How does an antibody grip a surface where greasy side chains lie among charged ones? This site on the ribosomal silencing factor RsfS from Atribacterota poses that problem: its helices mix leucine, isoleucine and tyrosine with acidic residues, beside a largely polar stretch of strands. All structures and outcomes here come from computation, and none has been measured in an experiment.

Target sequence: MNPKEKCLIVLEVADEKKMQDVVVLDLRNVFPVADYWIIGSAATFIQTKAIAEEIKKTLDSYSVQPFHIEGFDAGEWILMDYGDVIVHIFREEERQYYQLEKLWRNALLVYSKELQVNKFNEID

Starting antibody Fv: VH: QVQLQESGPGLVKPSQTLSLTCSFSGFSLNTFFLAVGWIRQPSGKGLEWLAYINWADEKYYNPSLKSRLTISKDTSKNQVSLKITSVTAADTAVYFCARVKLYKFDYWGQGTLVTVSS VL: DIQMTQSTSSLSASVGDRVTITCRASQRIYIFLAWYQQKPGKAVKLLIYYVRLLQSGVPSRFSGSGSGTDYTLTISSLQQEDFATYFCQQSYSDAWTFGQGTKLEIK

Predicted complex (target, then binder):
């Protein structure tokens, strides 16, 4: 499964589970660690865990397993490492505190509902 | 509640331009990553995609029909329009509008019949 | 254009039966496959998208599977309201195309 397909599936789960302020960043030209980051938030750590569980369940149904899940027990910042795609699920307070998307100022914005950006037709 | 409704002329003469309007509610093309598209179905036949237009006014057409199609939107009225020029009997069909969300048609109108006849 | 082929134009089955409808793409379409239900006098309904994800409000008796070029829609226990025509659709290429449809007749 290529990174575009992974991103699209995660975005549908995020929409269904009411994940807030979801963005997709293209990091290929900034850092070679991963191709894309998906970042979003929820009001409570119960909601962040529920989102992570549904993302994992849905991608498992396509035989796509994460290499690593970090931060699930606390639910304040959950990282799901799918290799070429990294999912970051924040509790809202922690997102405002860390502001990860500002650290990657040169990253290309591929998707944002809030900013009305959708560039998935431009990636393979 | 997402709803879409087609309106059209019912009957159009050959060589004329067919104009269709999709009126929708429960979403807007100015605040979401959505599009509205058109699909038609001739009597007893399958579905044929025609075009869609997204929130950014990007327009996508079926390549086999592109020279005859014009899609447009009026975001303030929640409407999307399709024009088909130089119609023939082959353009007789039920015309549907549908919402496009990330590569699928998730909500459809009930369709409107357009007959091309002399 | 990517041709979508539903080799069976019509199926007959009884209430309670398990029904499988097939769809073949002329080339790989990856996850960009959806299934739609059309009933006379009603709006077309999205059932399944991205091969296997169930649209909100669709009964769990509907499921999708497949990969590469071969895809299936399964109804695990057929109900009377499932009488309809079913279409597959690809959205991988620039020209989105539908299968010809499979009409499911009950009894």
């Amino acid at each position: 499964m290529n990174p575009k397909e992974k991103c699209l599936i995660v975005l549908e789960v995020a929409d269904e589970k009411k994940m807030q302020d979801v963005v997709v960043l293209d990091l290929r030209n900034v850092f070679p660690v991963a191709d894309y980051w998906i970042i979003g938030s929820a009001a409570t750590f119960i909601q962040t865990k529920a989102i992570a569980e549904e993302i994992k369940k849905t991608l498992d149904s396509y035989s796509v397993q994460p290499f690593h899940i970090e931060g699930f027990d606390a639910g304040e910042w959950i990282l799901m490492d799918y290799g070429d795609v990294i999912v970051h699920i924040f509790r809202e307070e922690e997102r405002q505190y860390y502001q990860l998307e500002k650290l990657w100022r040169n990253a290309l914005l591929v998707y944002s509902k809030e900013l009305q950006v959708n560039k998935f037709n431009e990636i393979d | 509640q997402v709803q879409l409704q087609e309106s059209g002329p019912g009957l159009v003469k050959p060589s004329q331009t067919l104009s269709l309007t999709c009126s929708f509610s429960g979403f807007s093309l100015n605040t979401f990553f959505l599009a509205v598209g058109w699909i038609r179905q001739p009597s007893g036949k399958g579905l044929e995609w025609l075009a869609y237009i997204n929130w950014a006014d990007e327009k996508y057409y079926n390549p086999s029909l592109k020279s005859r199609l014009t899609i447009s939107k009026d975001t303030s009225k929640n409407q999307v329009s399709l024009k088909i020029t130089s119609v023939t009997a082959a353009d007789t069909a039920v015309y549907f509008c549908a919402r496009v969300k990330l590569y699928k048609f998730d909500y459809w109108g009930q369709g409107t019949l357009v007959t091309v006849s002399s | 254009d990517i041709q979508m082929t539903q080799s069976t134009s019509s199926l007959s089955a009884s209430v309670g039966d398990r029904v499988t409808i097939t769809c073949r793409a002329s080339q790989r379409i990856y996850i960009f496959l959806a299934w739609y239900q059309q009933k006379p006098g009603k709006a077309v309904k999205l059932l399944i998208y991205y091969v296997r994800l169930l649209q909100s409000g669709v009964p769990s008796r509907f499921s999708g599977s497949g990969s590469g070029t071969d895809y299936t829609l399964t109804i695990s226990s057929l109900q009377q309201e499932d009488f309809a025509t079913y279409f597959c659709q690809q959205s991988y290429s620039d020209a989105w195309t539908f299968g010809q449809g499979t009409k499911l007749e009950i009894k």

The prefixes H: and L: mark the binder's heavy and light chains, and unprefixed residues belong to the target. Numbering is sequential along each chain. Each variant is compared with the current lead, initially the starting design.

What verdict would you give H:Y103R for binding the target?

Prediction: Unfavourable; binding goes down. In CDR-H3, H:Tyr103 hydrogen-bonds to Lys4 and Asn121 and rests against Lys4 and Leu8. The variant cannot be placed reliably, but losing the ring and bringing a positive charge near Lys4 are plausible costs.

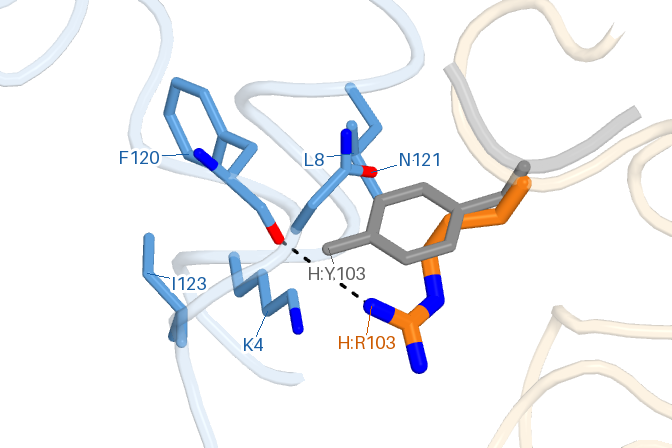
H:Y103R near Lys4, Leu8 and Asn121, with the old side chain gray, the new one orange and target residues blue. Here and below, any dashes link polar atoms that lie close in one sampled model; the text goes by what most predictions agree on, which may be fewer bonds.

How would you characterise the impact of H:Y60T on the bound state?

Prediction: The bound state is about as stable as before. This CDR-H2 swap gives up a hydrogen bond to Asn121, while H:Trp55 loses contact with Gln116 and L:Leu53 with Thr58. These contacts appear dispensable, and the current lead stays.

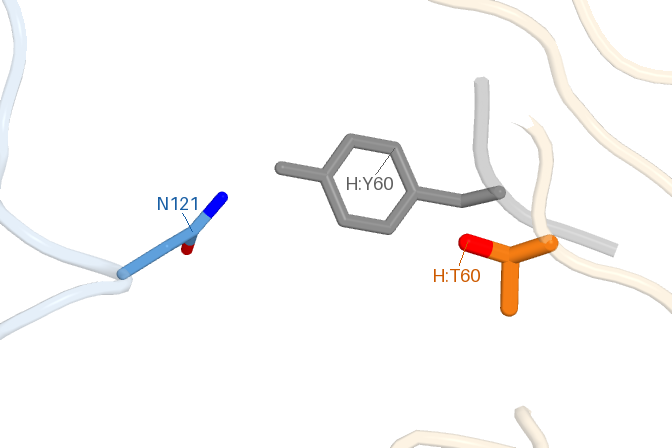
H:Y60T beside the target's Asn121.

Should L:L53V go into the affinity-maturation round?

Prediction: No; it seems to undermine binding. L:Leu53 in CDR-L2 lies against Thr58 and Tyr62. Valine is shorter and branches nearer the backbone, so it may not reach them, though there is no dependable pose to confirm this.

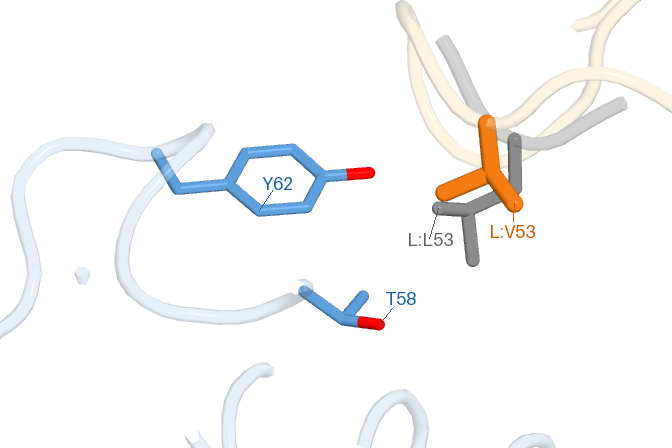
L:L53V with the target's Thr58 and Tyr62.

True or false: would H:K104H boost the binder's affinity for the target?

Prediction: False; affinity goes down. H:Lys104 in CDR-H3 forms a salt bridge with Glu12. The variant's geometry is uncertain, but histidine, shorter and mostly uncharged, is probably a poor partner for that carboxylate.

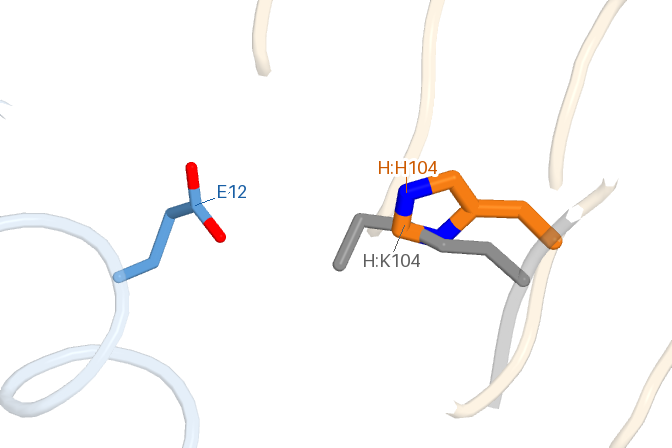
H:K104H beside the target's Glu12.

Does L:Y50R damage binding to the target?

Prediction: It does; binding suffers. L:Tyr50 in CDR-L2 covers Leu8 and Glu12 and makes a backbone hydrogen bond to Tyr62. No trustworthy pose emerges with arginine, which may be unable to replace the ring's packing.

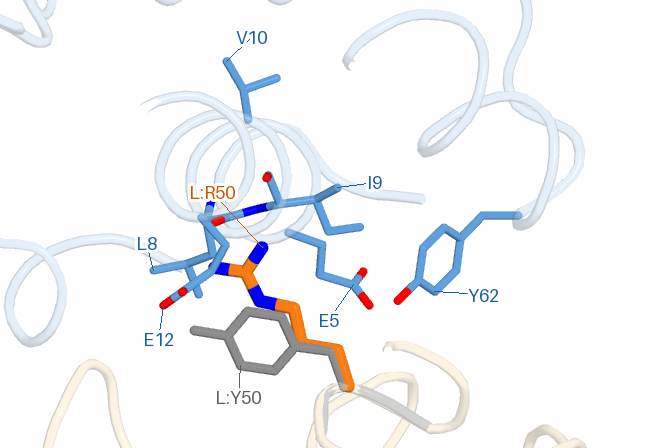
L:Y50R laid onto the earlier design's pose, near Leu8, Ile9, Glu12 and Tyr62.

What is your verdict on L:Y30D?

Prediction: Favourable; binding goes up, and this variant becomes the current lead. In CDR-L1, aspartate touches Glu5 as tyrosine did, but now two negative charges sit close together. Elsewhere, H:Phe33 loses contact with Tyr111, L:Leu53 loses Thr58, and L:Arg52 gives up a hydrogen bond to Ser61. These contacts do not explain the gain.

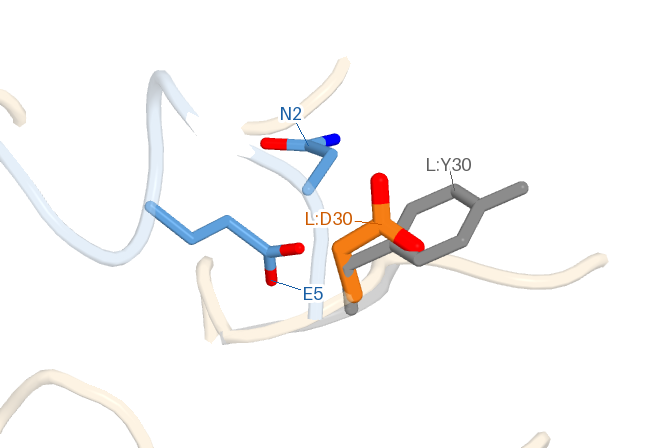
L:Y30D with the target's Asn2 and Glu5.

What does H:Y60G do to the bound state?

Prediction: Its stability is essentially unaltered. H:Tyr60 only grazes Asn121 in the current lead, and glycine makes no lasting contact. Removing the whole side chain seems to cost little, but the swap is not kept.

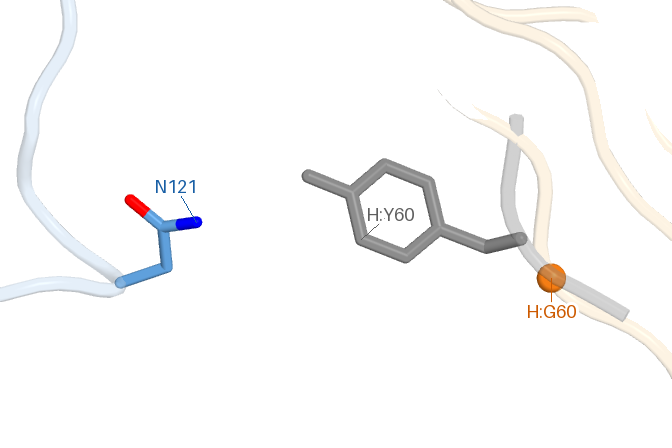
H:Y60G beside the target's Asn121.

Would you take H:F33E into affinity maturation?

Prediction: Yes; it seems to boost binding, and it joins the current lead. H:Phe33 in CDR-H1 leans on Lys113, whereas glutamate hydrogen-bonds to Tyr111. L:Tyr49 also gains a hydrogen bond to Glu12. A hydrogen-bond acceptor may suit this polar edge better than a nonpolar ring.

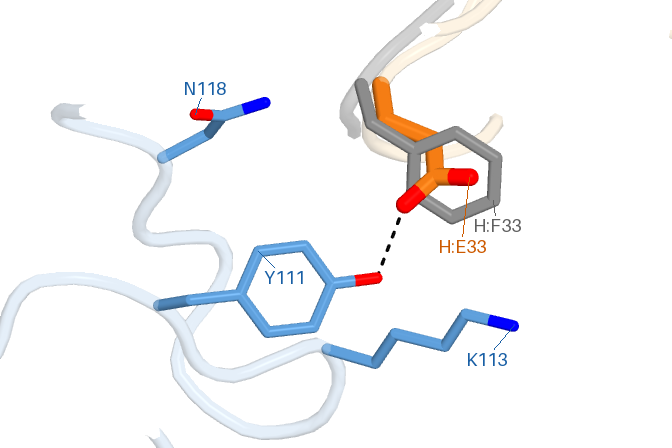
H:F33E with the target's Tyr111, Lys113 and Asn118.

True or false: would L:Y49K raise affinity?

Prediction: False; affinity stays level. The framework residue L:Tyr49 touches Glu12 and hydrogen-bonds to it. Lysine keeps the contact and substitutes a salt bridge, while L:Tyr50 shifts from Leu8 to Ile9. It looks like an even trade, and tyrosine stays.

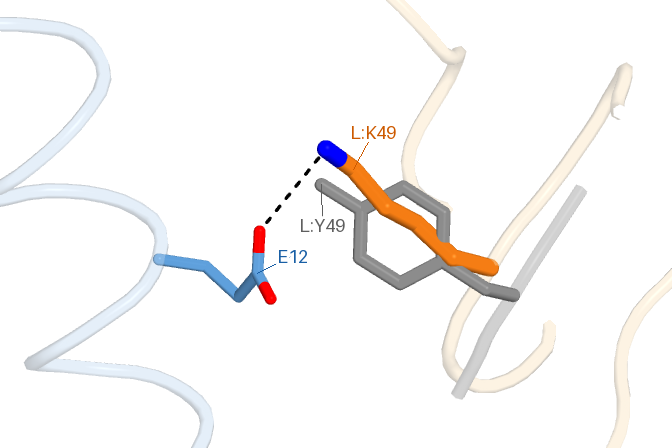
L:Y49K beside the target's Glu12.

Does L:L53T harm binding?

Prediction: It does; binding suffers. L:Leu53 now lies against Glu12 and Tyr62, and threonine replaces that packing with a hydrogen bond to Tyr62. H:Glu33 gains packing against Tyr111, but L:Asp30 loses its packing against Glu5 and L:Tyr49 its bond to Glu12. Together with valine, this suggests that leucine's longer nonpolar reach matters.

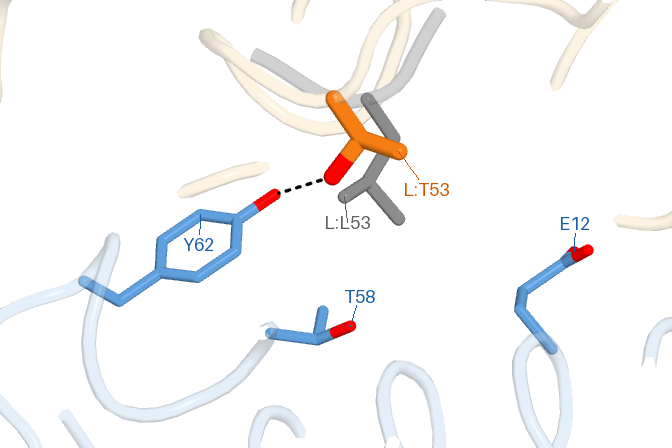
L:L53T with the target's Glu12, Thr58 and Tyr62.

What verdict would you give L:R52K?

Prediction: Neutral; binding is flat. At this CDR-L2 position, both residues hydrogen-bond to the backbone of Ser61 and lie along Ser61 and Tyr62. Either long, positive side chain appears to serve, and arginine remains.

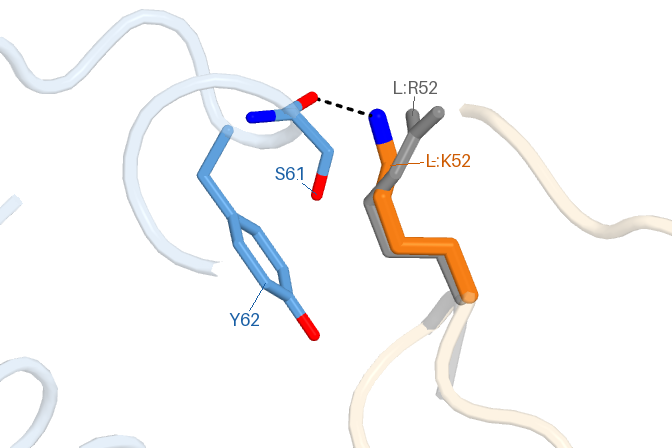
L:R52K with the target's Ser61 and Tyr62.

How would you describe the effect of H:Y60H on the bound state?

Prediction: The bound state is no more or less stable. Tyrosine's glancing contact with Asn121 goes, as does the packing of H:Tyr103 there, while H:Glu33 settles against Tyr111. Like threonine and glycine, histidine finds no steady partner and is not carried forward.

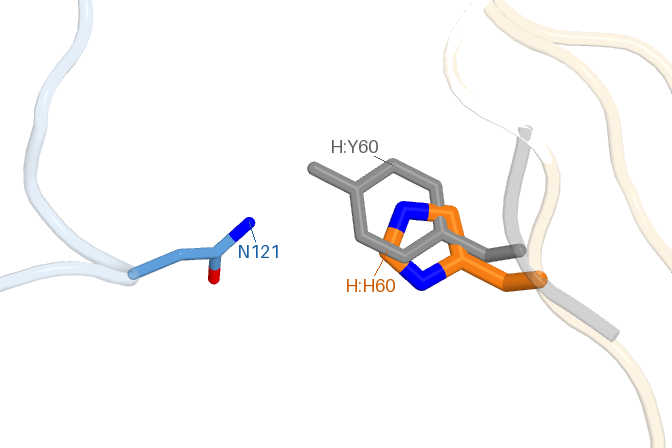
H:Y60H beside the target's Asn121.

Should H:K101L go into the affinity-maturation round?

Prediction: Optional; binding seems unaffected. Leucine at this CDR-H3 position loses the salt bridge to Asp15 and makes no persistent contact, while H:Glu33 gains packing against Tyr111. Perhaps the bridge barely repays the cost of taking its charges out of water. The current lead keeps lysine.

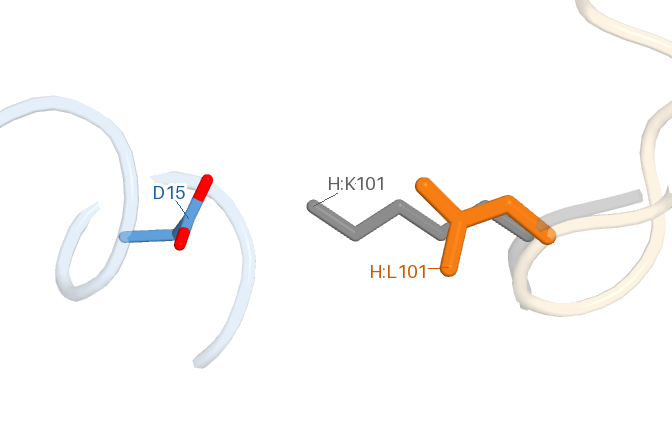
H:K101L beside the target's Asp15.

True or false: would L:D30E boost affinity?

Prediction: False; affinity stays level. Glutamate, like aspartate, rests against Glu5 despite their shared charge. The extra methylene seems to add nothing, and aspartate stays.

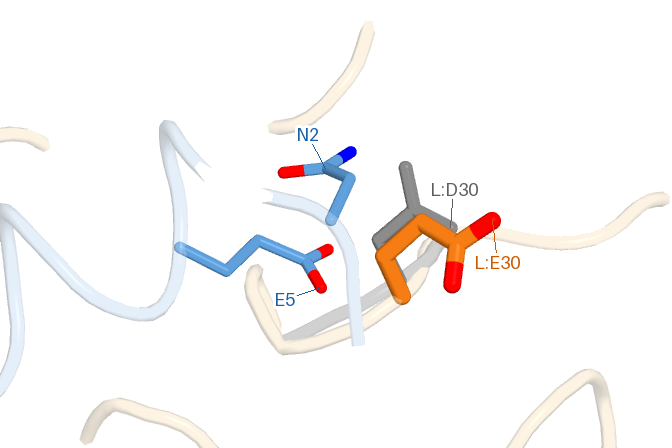
L:D30E with the target's Asn2 and Glu5.

Does H:L102R damage binding to the target?

Prediction: It doesn't; binding improves greatly, and this variant becomes the current lead. H:Leu102 in CDR-H3 hardly reaches Glu12 and Asn118. Arginine lies against Leu11 and forms salt bridges with Glu12 and Asp15. H:Glu33 also gains packing against Tyr111 and a hydrogen bond to Asn118, although it now sits near the like charge of Asp15. Arginine probably suits both sides of this helix's chemistry, offering a hydrocarbon stem to the leucine and a positive tip to the acids.

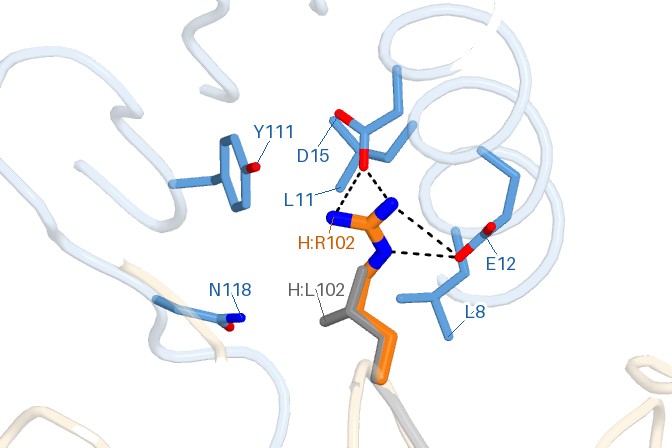
H:L102R with the target's Leu11, Glu12, Asp15, Tyr111 and Asn118.

What verdict would you give L:D30E in this new setting?

Prediction: Neutral; binding is flat. L:Asp30 now also hydrogen-bonds to Asn2. Glutamate loses that bond while staying against Glu5, so the bond seems to contribute little. Aspartate is retained.

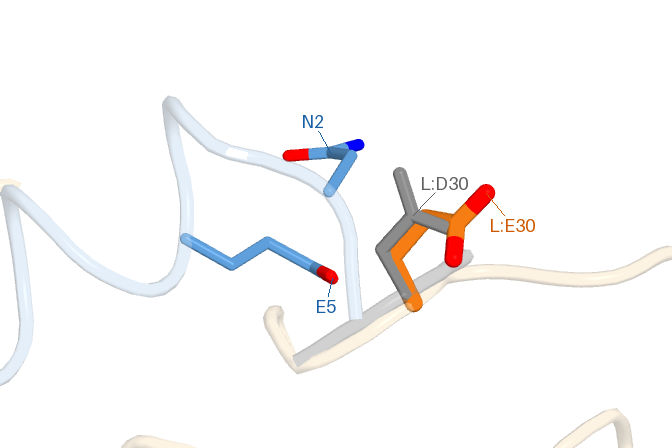
L:D30E beside the target's Asn2 and Glu5.

How does L:Y50R affect the bound state of the current lead?

Prediction: The bound state is destabilised. Arginine keeps the backbone hydrogen bond to Tyr62, touches Ile9 and forms a salt bridge with Glu12, but tyrosine's packing against Leu8 and Glu12 disappears. L:Ile31 gains contact with Tyr62 yet loses its backbone bond to Glu5, and L:Tyr49 loses its bond to Glu12. The new charge pair apparently cannot repay these losses, and tyrosine stays.

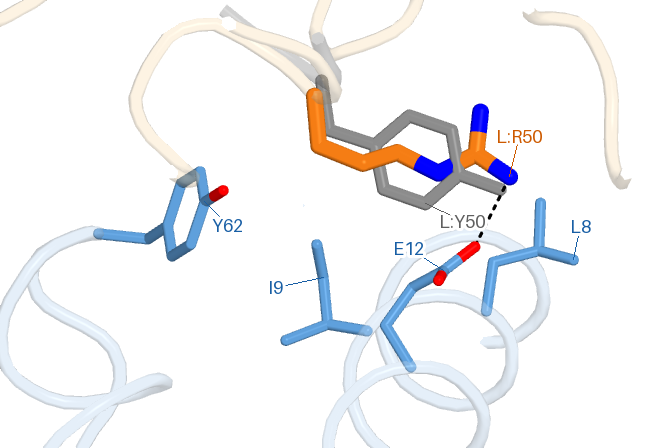
L:Y50R with the target's Leu8, Ile9, Glu12 and Tyr62.

The best design overall is H:F33E/H:L102R/L:Y30D. It is predicted to bind far better than the start, and its interface is modelled with confidence.

Final sequence: VH: QVQLQESGPGLVKPSQTLSLTCSFSGFSLNTFELAVGWIRQPSGKGLEWLAYINWADEKYYNPSLKSRLTISKDTSKNQVSLKITSVTAADTAVYFCARVKRYKFDYWGQGTLVTVSS VL: DIQMTQSTSSLSASVGDRVTITCRASQRIDIFLAWYQQKPGKAVKLLIYYVRLLQSGVPSRFSGSGSGTDYTLTISSLQQEDFATYFCQQSYSDAWTFGQGTKLEIK

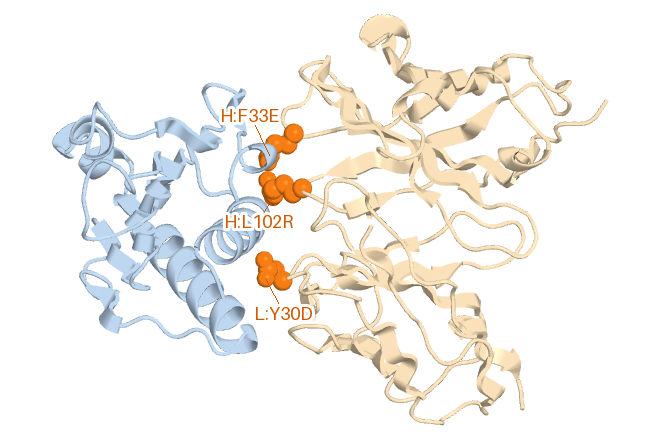
The final complex, with the target pale blue, the binder pale orange and side chains that differ from the start as orange spheres.

So what does this target want? The predictions favour long, positive side chains facing the acidic helix: H:Arg102 reaching Glu12 and Asp15 across Leu11, and H:Lys104 paired with Glu12. They favour the aromatic rings of H:Tyr103 and L:Tyr50 around Leu8, and L:Leu53 against Tyr62. At the edges, they prefer H:Glu33 bonding to Tyr111 and Asn118, and either acidic residue at L:30, for reasons that remain unclear. Positions H:60, H:101, L:49 and L:52 tolerate the swaps tried.

The predictions argue against short, branched residues at L:53, histidine at H:104, and arginine in place of the tyrosine at H:103 or L:50. Added positive charge seems to pay where it reaches the acids without sacrificing existing packing.